The target was the transcriptional activator RfaH from Malikia.

Target sequence: MKMSSCPHPVLDALQDSAWYLAYTKPKSEDIGLDNLLKQGFEAWLPKIKAVKSRRRKTEDALFTQEAMFPRYLFFRPAHAEQSISVVRSTLGITSLVRFGHEFAQLPHDKLRQIALWVEQQQERSAAELMGLQPGTAVKVTAGPLAGLDALVRMTAQDRVVVLLQLLGKDHEVAIPYQALACA

Starting minibinder: MSKKEKKEKKLNKQFDKLFKVFKYLNRKFLENNYDEKLYDLINRLVLDFFSNLGEDAGHDGPEKFDYKKFSKKEKEVYDIFSKKYKKITK

Predicted structure:
């Protein structure tokens, strides 16, 4: 895939003005984002790569994208004449975030650093995202071995080889990442 | 590595630790007993840290966070965050 379809609202931005925060209605992050964009604001809803923790058999995808800060999104005027006062009534938005008497603002350079970090998470393996390395203590959370404590021996693309004890004997068993949690 | 690259690597480590603190607080205080006020406090603490990233101590003082008016659980959240924040910024 050579051609990216959309520019990143923070990393590809043409201006360096500060960003405001909007507090959304429950489960309305995407609705709020879409409406802010339609109103001509620059807006960003950070989503971070995570290892999927739900174990439904019909859905075996290893990774998911989660809102980094549920119910929060970043926005700013696209030009100096654009007022932020309308955002209080934007569909999907509850309020603007304040620290004390002032609207919370994040400098563009700080948000850019966050955006770079978020993009780096997209390149991380499941082991890196979960902090698993040889010697890490884990608990099996699903399957016939659920409830057992184990030590990570090695990690692979979609499974973890763990050392666990059954009936006084050590066993090396391969367990899916979704069936493990750090102890 | 250039000075810029070393600074970025340090900031990335701080981000990793901060996000782990955020997830920890959500798990500890909200997983079984969701409380919108505690969730709001956790997010405000983390966002305040991002606003001051690379600065001393992170908190601007009581005018942003009125500790005396916090509930017992809000004080617990604040105290845990403040302790972990100091470790992140060292």
């Amino acid at each position: 895939m050579k051609m990216s379809s959309c520019p990143h609202p923070v990393l590809d931005a043409l201006q360096d003005s500060a960003w405001y925060l909007a507090y959304t209605k429950p489960k309305s992050e995407d609705i709020g984002l879409d409406n802010l964009l339609k109103q001509g604001f620059e807006a960003w809803l950070p989503k971070i790569k995570a290892v999927k923790s739900r174990r439904r058999k019909t859905e075996d995808a290893l990774f998911t994208q989660e809102a980094m800060f549920p119910r929060y999104l970043f926005f700013r005027p696209a030009h100096a004449e654009q007022s932020i006062s309308v955002v209080r009534s934007t569909l999907g938005i509850t309020s603007l975030v304040r620290f004390g008497h002032e609207f919370a603002q994040l400098p563009h350079d700080k948000l850019r650093q966050i955006a770079l970090w978020v993009e780096q998470q997209q390149e991380r393996s499941a082991a890196e995202l979960m902090g698993l390395q040889p010697g890490t203590a884990v608990k099996v959370t699903a399957g016939p071995l659920a409830g057992l404590d184990a030590l990570v021996r090695m990690t692979a693309q979609d499974r973890v080889v763990v050392l666990l004890q059954l009936l006084g004997k050590d066993h090396e068993v391969a367990i899916p990442y979704q069936a493990l949690a750090c102890a | 590595m250039s000075k810029k690259e070393k600074k970025e690597k340090k900031l990335n480590k701080q981000f990793d630790k901060l996000f782990k603190v955020f997830k920890y607080l959500n798990r500890k205080f909200l997983e079984n007993n969701y409380d919108e006020k505690l969730y709001d406090l956790i997010n405000r603490l983390v966002l305040d840290f991002f606003s001051n990233l690379g600065e001393d101590a992170g908190h601007d003082g009581p005018e942003k966070f009125d500790y005396k008016k916090f509930s017992k659980k809000e004080k617990e959240v604040y105290d845990i965050f403040s302790k972990k924040y100091k470790k992140i910024t060292k």

All structures and binding effects described here were predicted by computation, not measured in a laboratory.

## Candidate 1: N12F

In the binder's first helix, N12 lay against the target's W117 and hydrogen-bonded to Q120. Checked in silico, N12F looked like an upgrade and became the running best. F12 gave up the hydrogen bond but touched target L116, W117 and Q120, so broader nonpolar contact probably helped in this pose.

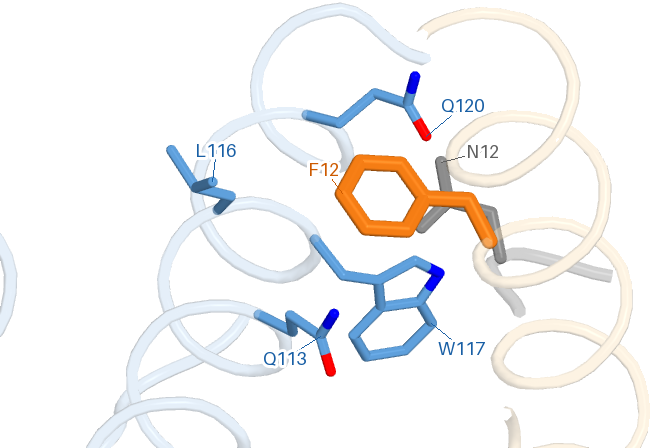
N12F beside Q113, L116, W117 and Q120, with the old side chain gray, the new one orange and target residues blue. The close-ups each come from a single predicted structure, whose polar contacts are dashed; the text follows the consensus of the predictions, so the two can differ.

## Candidate 2: F15H and D16N

Further along that helix, F15 contacted target Q113, I114 and W117, while D16 hydrogen-bonded to W117 and formed a salt bridge with R124. Predicted binding after F15H and D16N fell sharply, and both were discarded. The candidate could not be placed reliably on the target. Losing a hydrophobic ring and a charge could each have contributed.

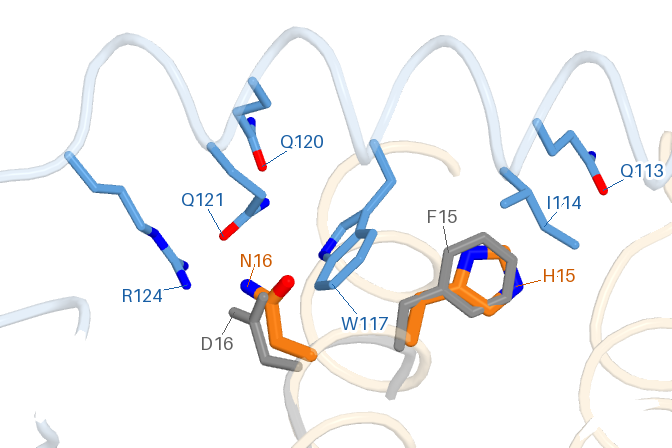
F15H and D16N laid onto the earlier pose, near target Q113, I114, W117 and R124.

## Candidate 3: V46E and S51K

In the binder's second helix, V46 touched target F69, and S51 touched L106. Combining V46E with S51K gave roughly equal predicted affinity, and neither was kept. E46 still met F69 and K51 reached target L106 and P107, but binder E55 lost its salt bridge to target K110. Gains and losses may have cancelled.

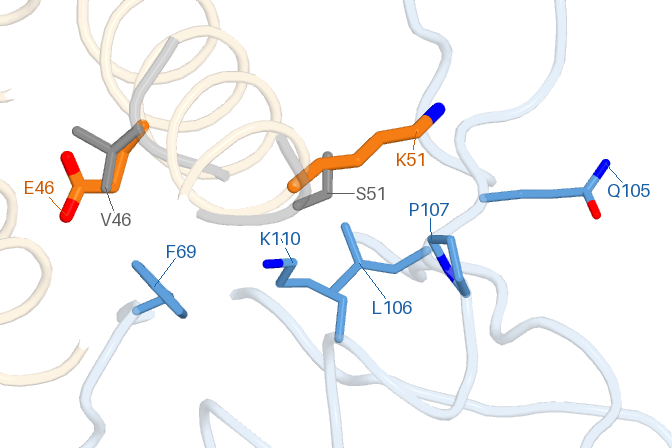
V46E and S51K with target F69, L106, P107 and K110.

## Candidate 4: K64T

The binder's loop residue K64 rested against target F99. K64T made no real difference to modelled complex formation and was set aside. Threonine preserved the contact, suggesting that lysine's length and charge were dispensable.

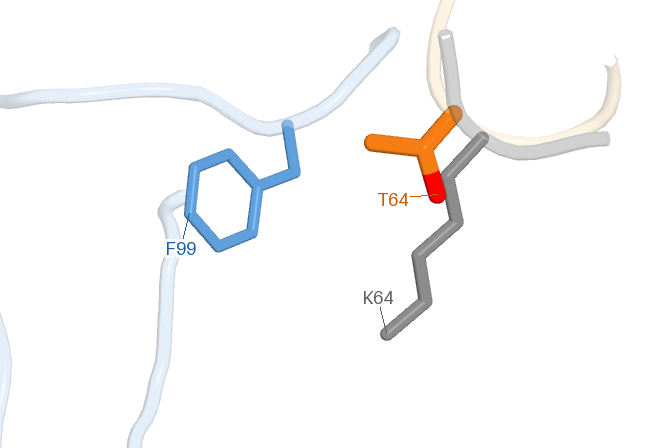
K64T next to target F99.

## Candidate 5: L11H

L11, in the binder's first helix, leaned on target Q113. Relative to the running best, L11H was predicted to disfavor binding and was dropped. H11 hydrogen-bonded to Q113, but binder S51 lost target L106, and binder E55 lost target K110. The new bond apparently did not repay the disturbance.

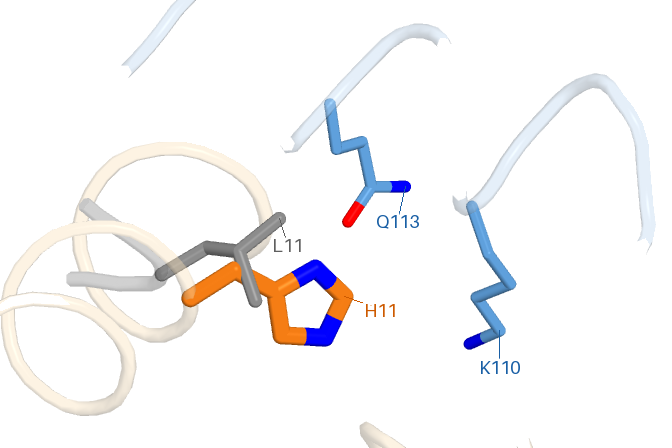
L11H with target K110 and Q113.

## Candidate 6: D16L

This candidate changed only D16, the binder's link to target W117 and R124. In silico, D16L looked like a major downgrade and was rejected. Leucine touched W117 but could form neither the hydrogen bond nor the salt bridge, and binder F12 and F15 also lost contacts. The carboxylate probably anchored this helix, consistent with the result for the pair containing D16N.

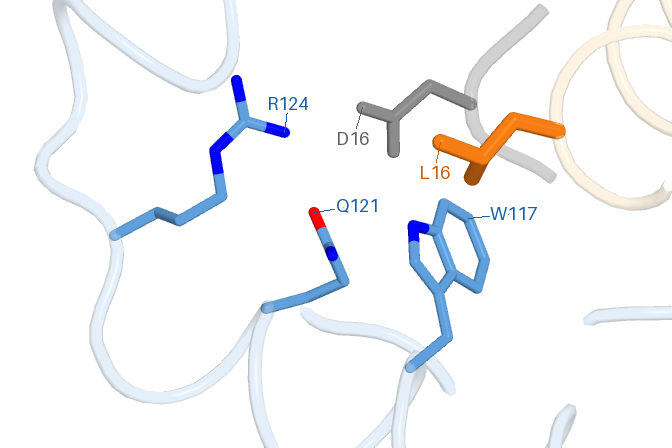
D16L with target W117, Q121 and R124.

## Candidate 7: F12M

Binder F12 spanned target L116, W117 and Q120. Modelled binding after F12M was reduced, so phenylalanine stayed. Methionine retained W117 and Q120 but missed L116. In this pose, it seemingly offered neither the ring's coverage nor a hydrogen bond in exchange.

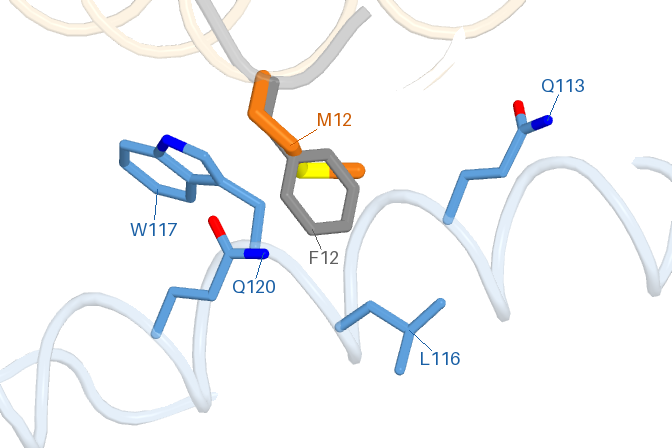
F12M with target Q113, L116, W117 and Q120.

## Candidate 8: E8L and F65Y

E8, in the binder's first helix, only grazed target L116, as loop residue F65 did target F99. Together, E8L and F65Y left predicted affinity about level and were not retained. L8 brushed target Q113 and Y65 met G100, while binder R44 traded a hydrogen bond to target R98's backbone for contact with V97. These exchanges apparently brought little net benefit.

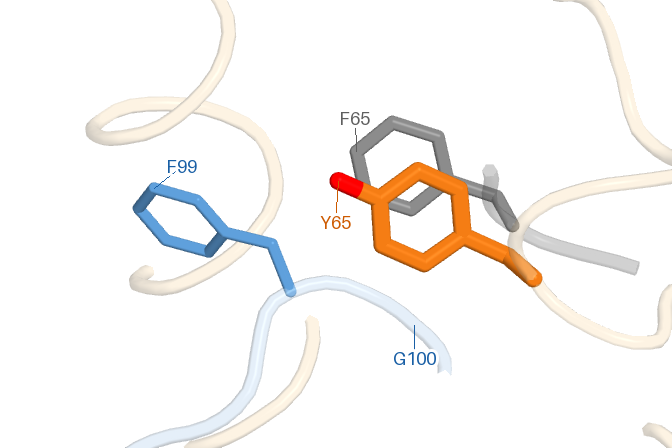
F65Y near target F99 and G100.

## Candidate 9: F19E

F19, in the binder's first helix, sat against target I48, M68 and W117. The computed consequence of F19E was a loss in binding, and the running best stood. Glutamate kept only W117, and its charge was probably unwelcome beside this nonpolar patch.

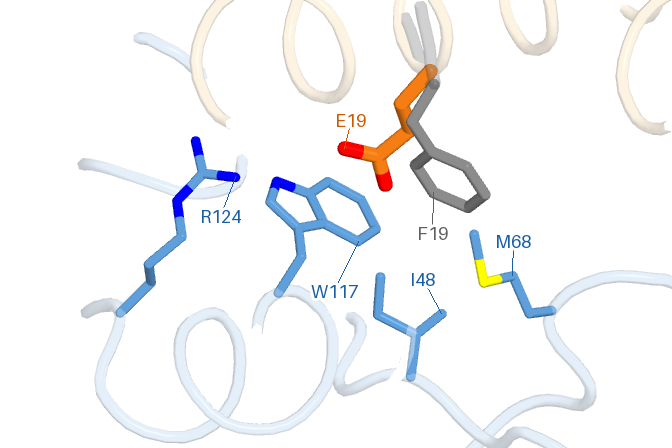
F19E with target I48, M68, W117 and R124.

## Candidate 10: F15N

Binder F15 covered target Q113, I114 and W117. Compared with the running best, F15N seemed to weaken the modelled complex and was discarded. N15 reached only W117, and several second-helix contacts disappeared. A large hydrophobe likely helped seat the binder, which also fitted the result for the pair containing F15H.

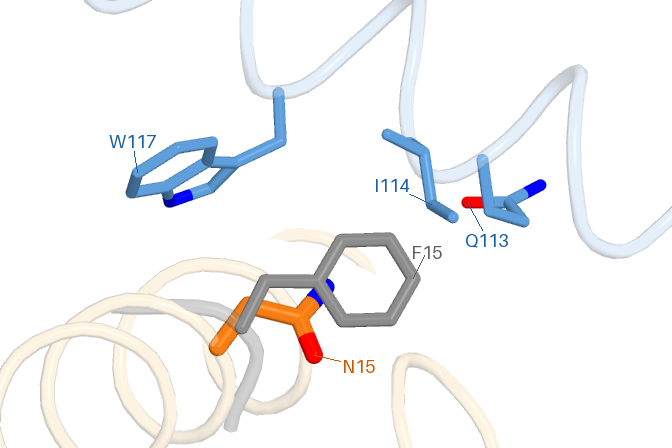
F15N with target Q113, I114 and W117.

## Candidate 11: V46K

V46, in the binder's second helix, contacted target F69. Tested computationally, V46K looked like an improvement and joined N12F in the running best. Lysine kept F69 and hydrogen-bonded to the backbone of target M68. Its amine could donate to a backbone carbonyl, unlike valine or the earlier glutamate, which may explain the gain.

The pose also shifted. Binder N43, F50 and H59 gained target P70, W117 and F99, respectively, while binder F15, F19 and F22 lost target Q113, M68 and F69.

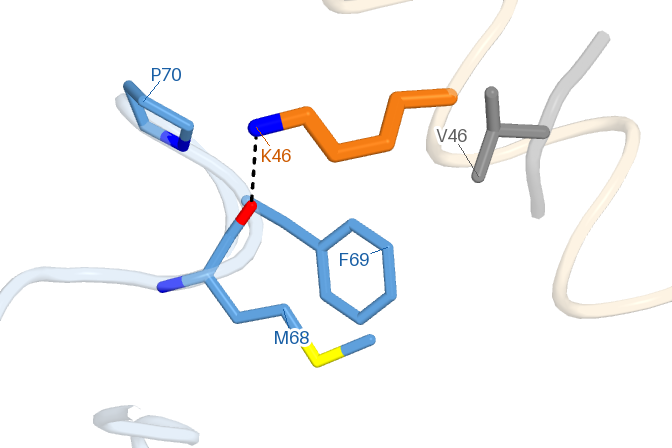
V46K with target M68, F69 and P70.

## Candidate 12: F12N

Binder F12 now touched target Q113, L116 and W117. Predicted binding after the reversion F12N was essentially unchanged, and F12 stayed. Asparagine kept W117 and recovered its hydrogen bond to Q120. The ring's earlier advantage therefore seemed to depend on context, fading after the pose shifted.

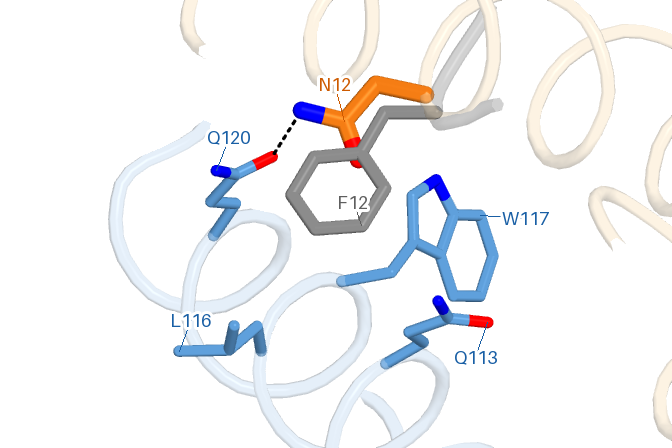
F12N with target Q113, L116, W117 and Q120.

## Candidate 13: Y85F

Y85, in the binder's third helix, had no lasting contact with the target. Y85F yielded similar predicted affinity and was not adopted. Phenylalanine also stayed clear, so the missing hydroxyl probably had no role in binding.

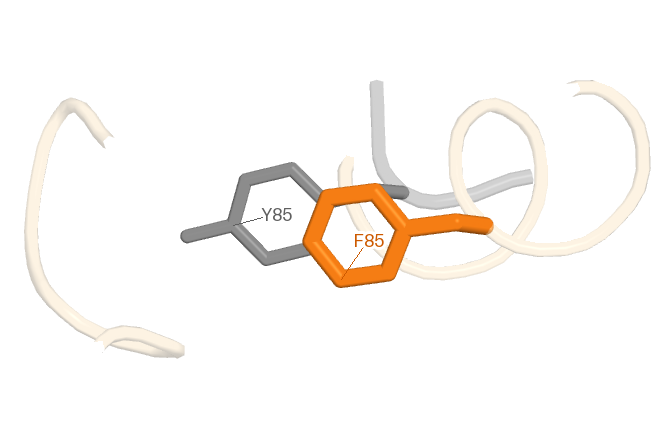
Y85F, with no target residue close enough to draw.

## Candidate 14: N32E

The binder's loop residue N32 made no persistent target contact. N32E had little effect on computed complex formation and was left out. Glutamate found no stable partner on the target either, the likely reason its charge added nothing.

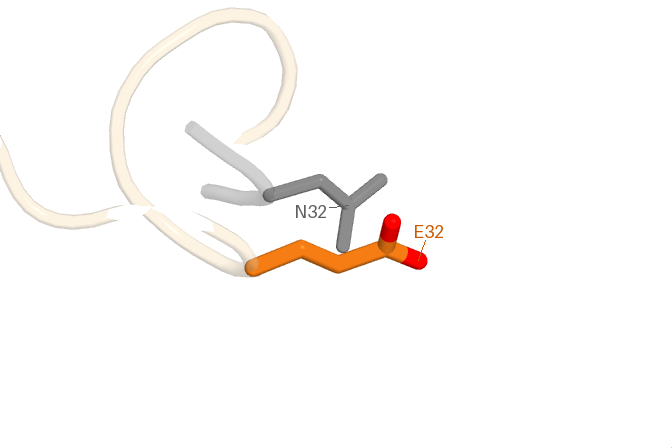
N32E, with no target residue near enough to show.

## Candidate 15: S51M and N52D

At the end of the binder's second helix, S51 skimmed target L106, K110 and I114, and N52 skimmed K110. Relative to the running best, S51M with N52D was predicted to favor binding, and both were carried forward.

M51 nestled among target F69, F74, L106, K110 and I114, whereas D52 made no regular contact. Binder D40 also gained a salt bridge to target R71, and binder R44 a hydrogen bond to target R98's backbone. Methionine filling a largely hydrophobic pocket was the likeliest explanation, although neither substitution was tested alone.

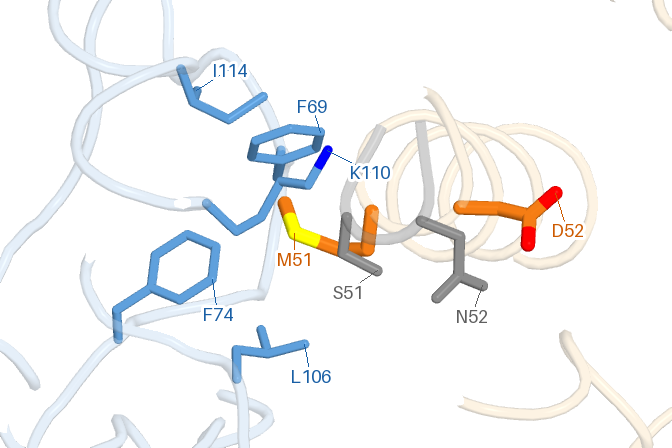
S51M and N52D with target F69, F74, L106, K110 and I114.

## Candidate 16: F19T

Binder F19 by now contacted target I48 and W117. Examined in silico, F19T looked like a wash, and F19 remained. Threonine only brushed W117, and the salt bridge from binder D40 to target R71 vanished, so the contacts did not explain the tolerance. The contrast with F19E might have reflected threonine's lack of charge or the shifted pose.

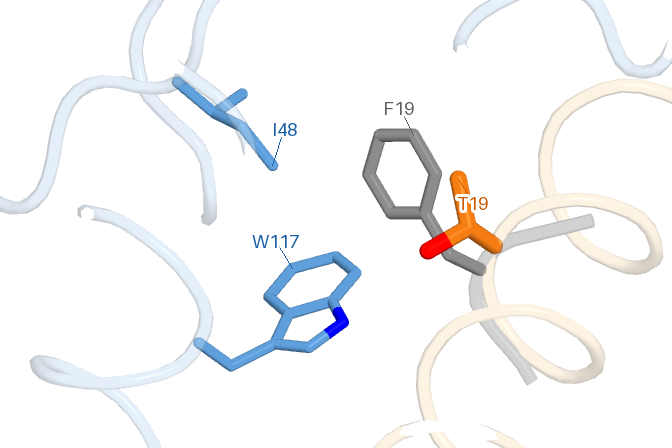
F19T with target I48 and W117.

## What the predictions favored

The best design was candidate 15, carrying N12F, V46K, S51M and N52D. It was predicted to bind far better than the start, with a confidently modelled interface.

Final sequence: MSKKEKKEKKLFKQFDKLFKVFKYLNRKFLENNYDEKLYDLINRLKLDFFMDLGEDAGHDGPEKFDYKKFSKKEKEVYDIFSKKYKKITK

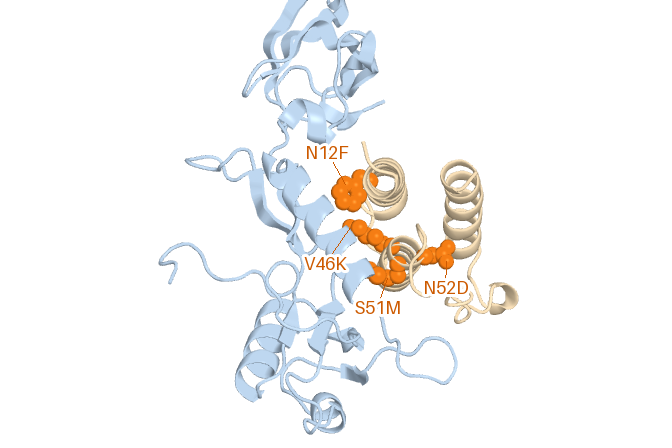
The final complex, with the target pale blue, the binder pale orange and side chains that differ from the start as orange spheres.

On the binder's first helix, the predictions favored a large hydrophobe at 15 against target I114 and W117, and aspartate at 16 to engage W117 and R124. Leucine was preferred to histidine at 11. In the later pose, position 12 accepted phenylalanine or asparagine, and 19 accepted phenylalanine or threonine.

On the second helix, they favored lysine at 46 to reach target M68's backbone, and probably methionine at 51 to fill the pocket around target F69, F74, L106 and I114. Binder L47 and F50, never varied, added hydrophobic contact with F69.

The substitutions to avoid, by these predictions, were those removing the carboxylate at 16, making 11 or 15 polar, or placing methionine at 12 or glutamate at 19. Changes at the edge of the interface or away from it offered little.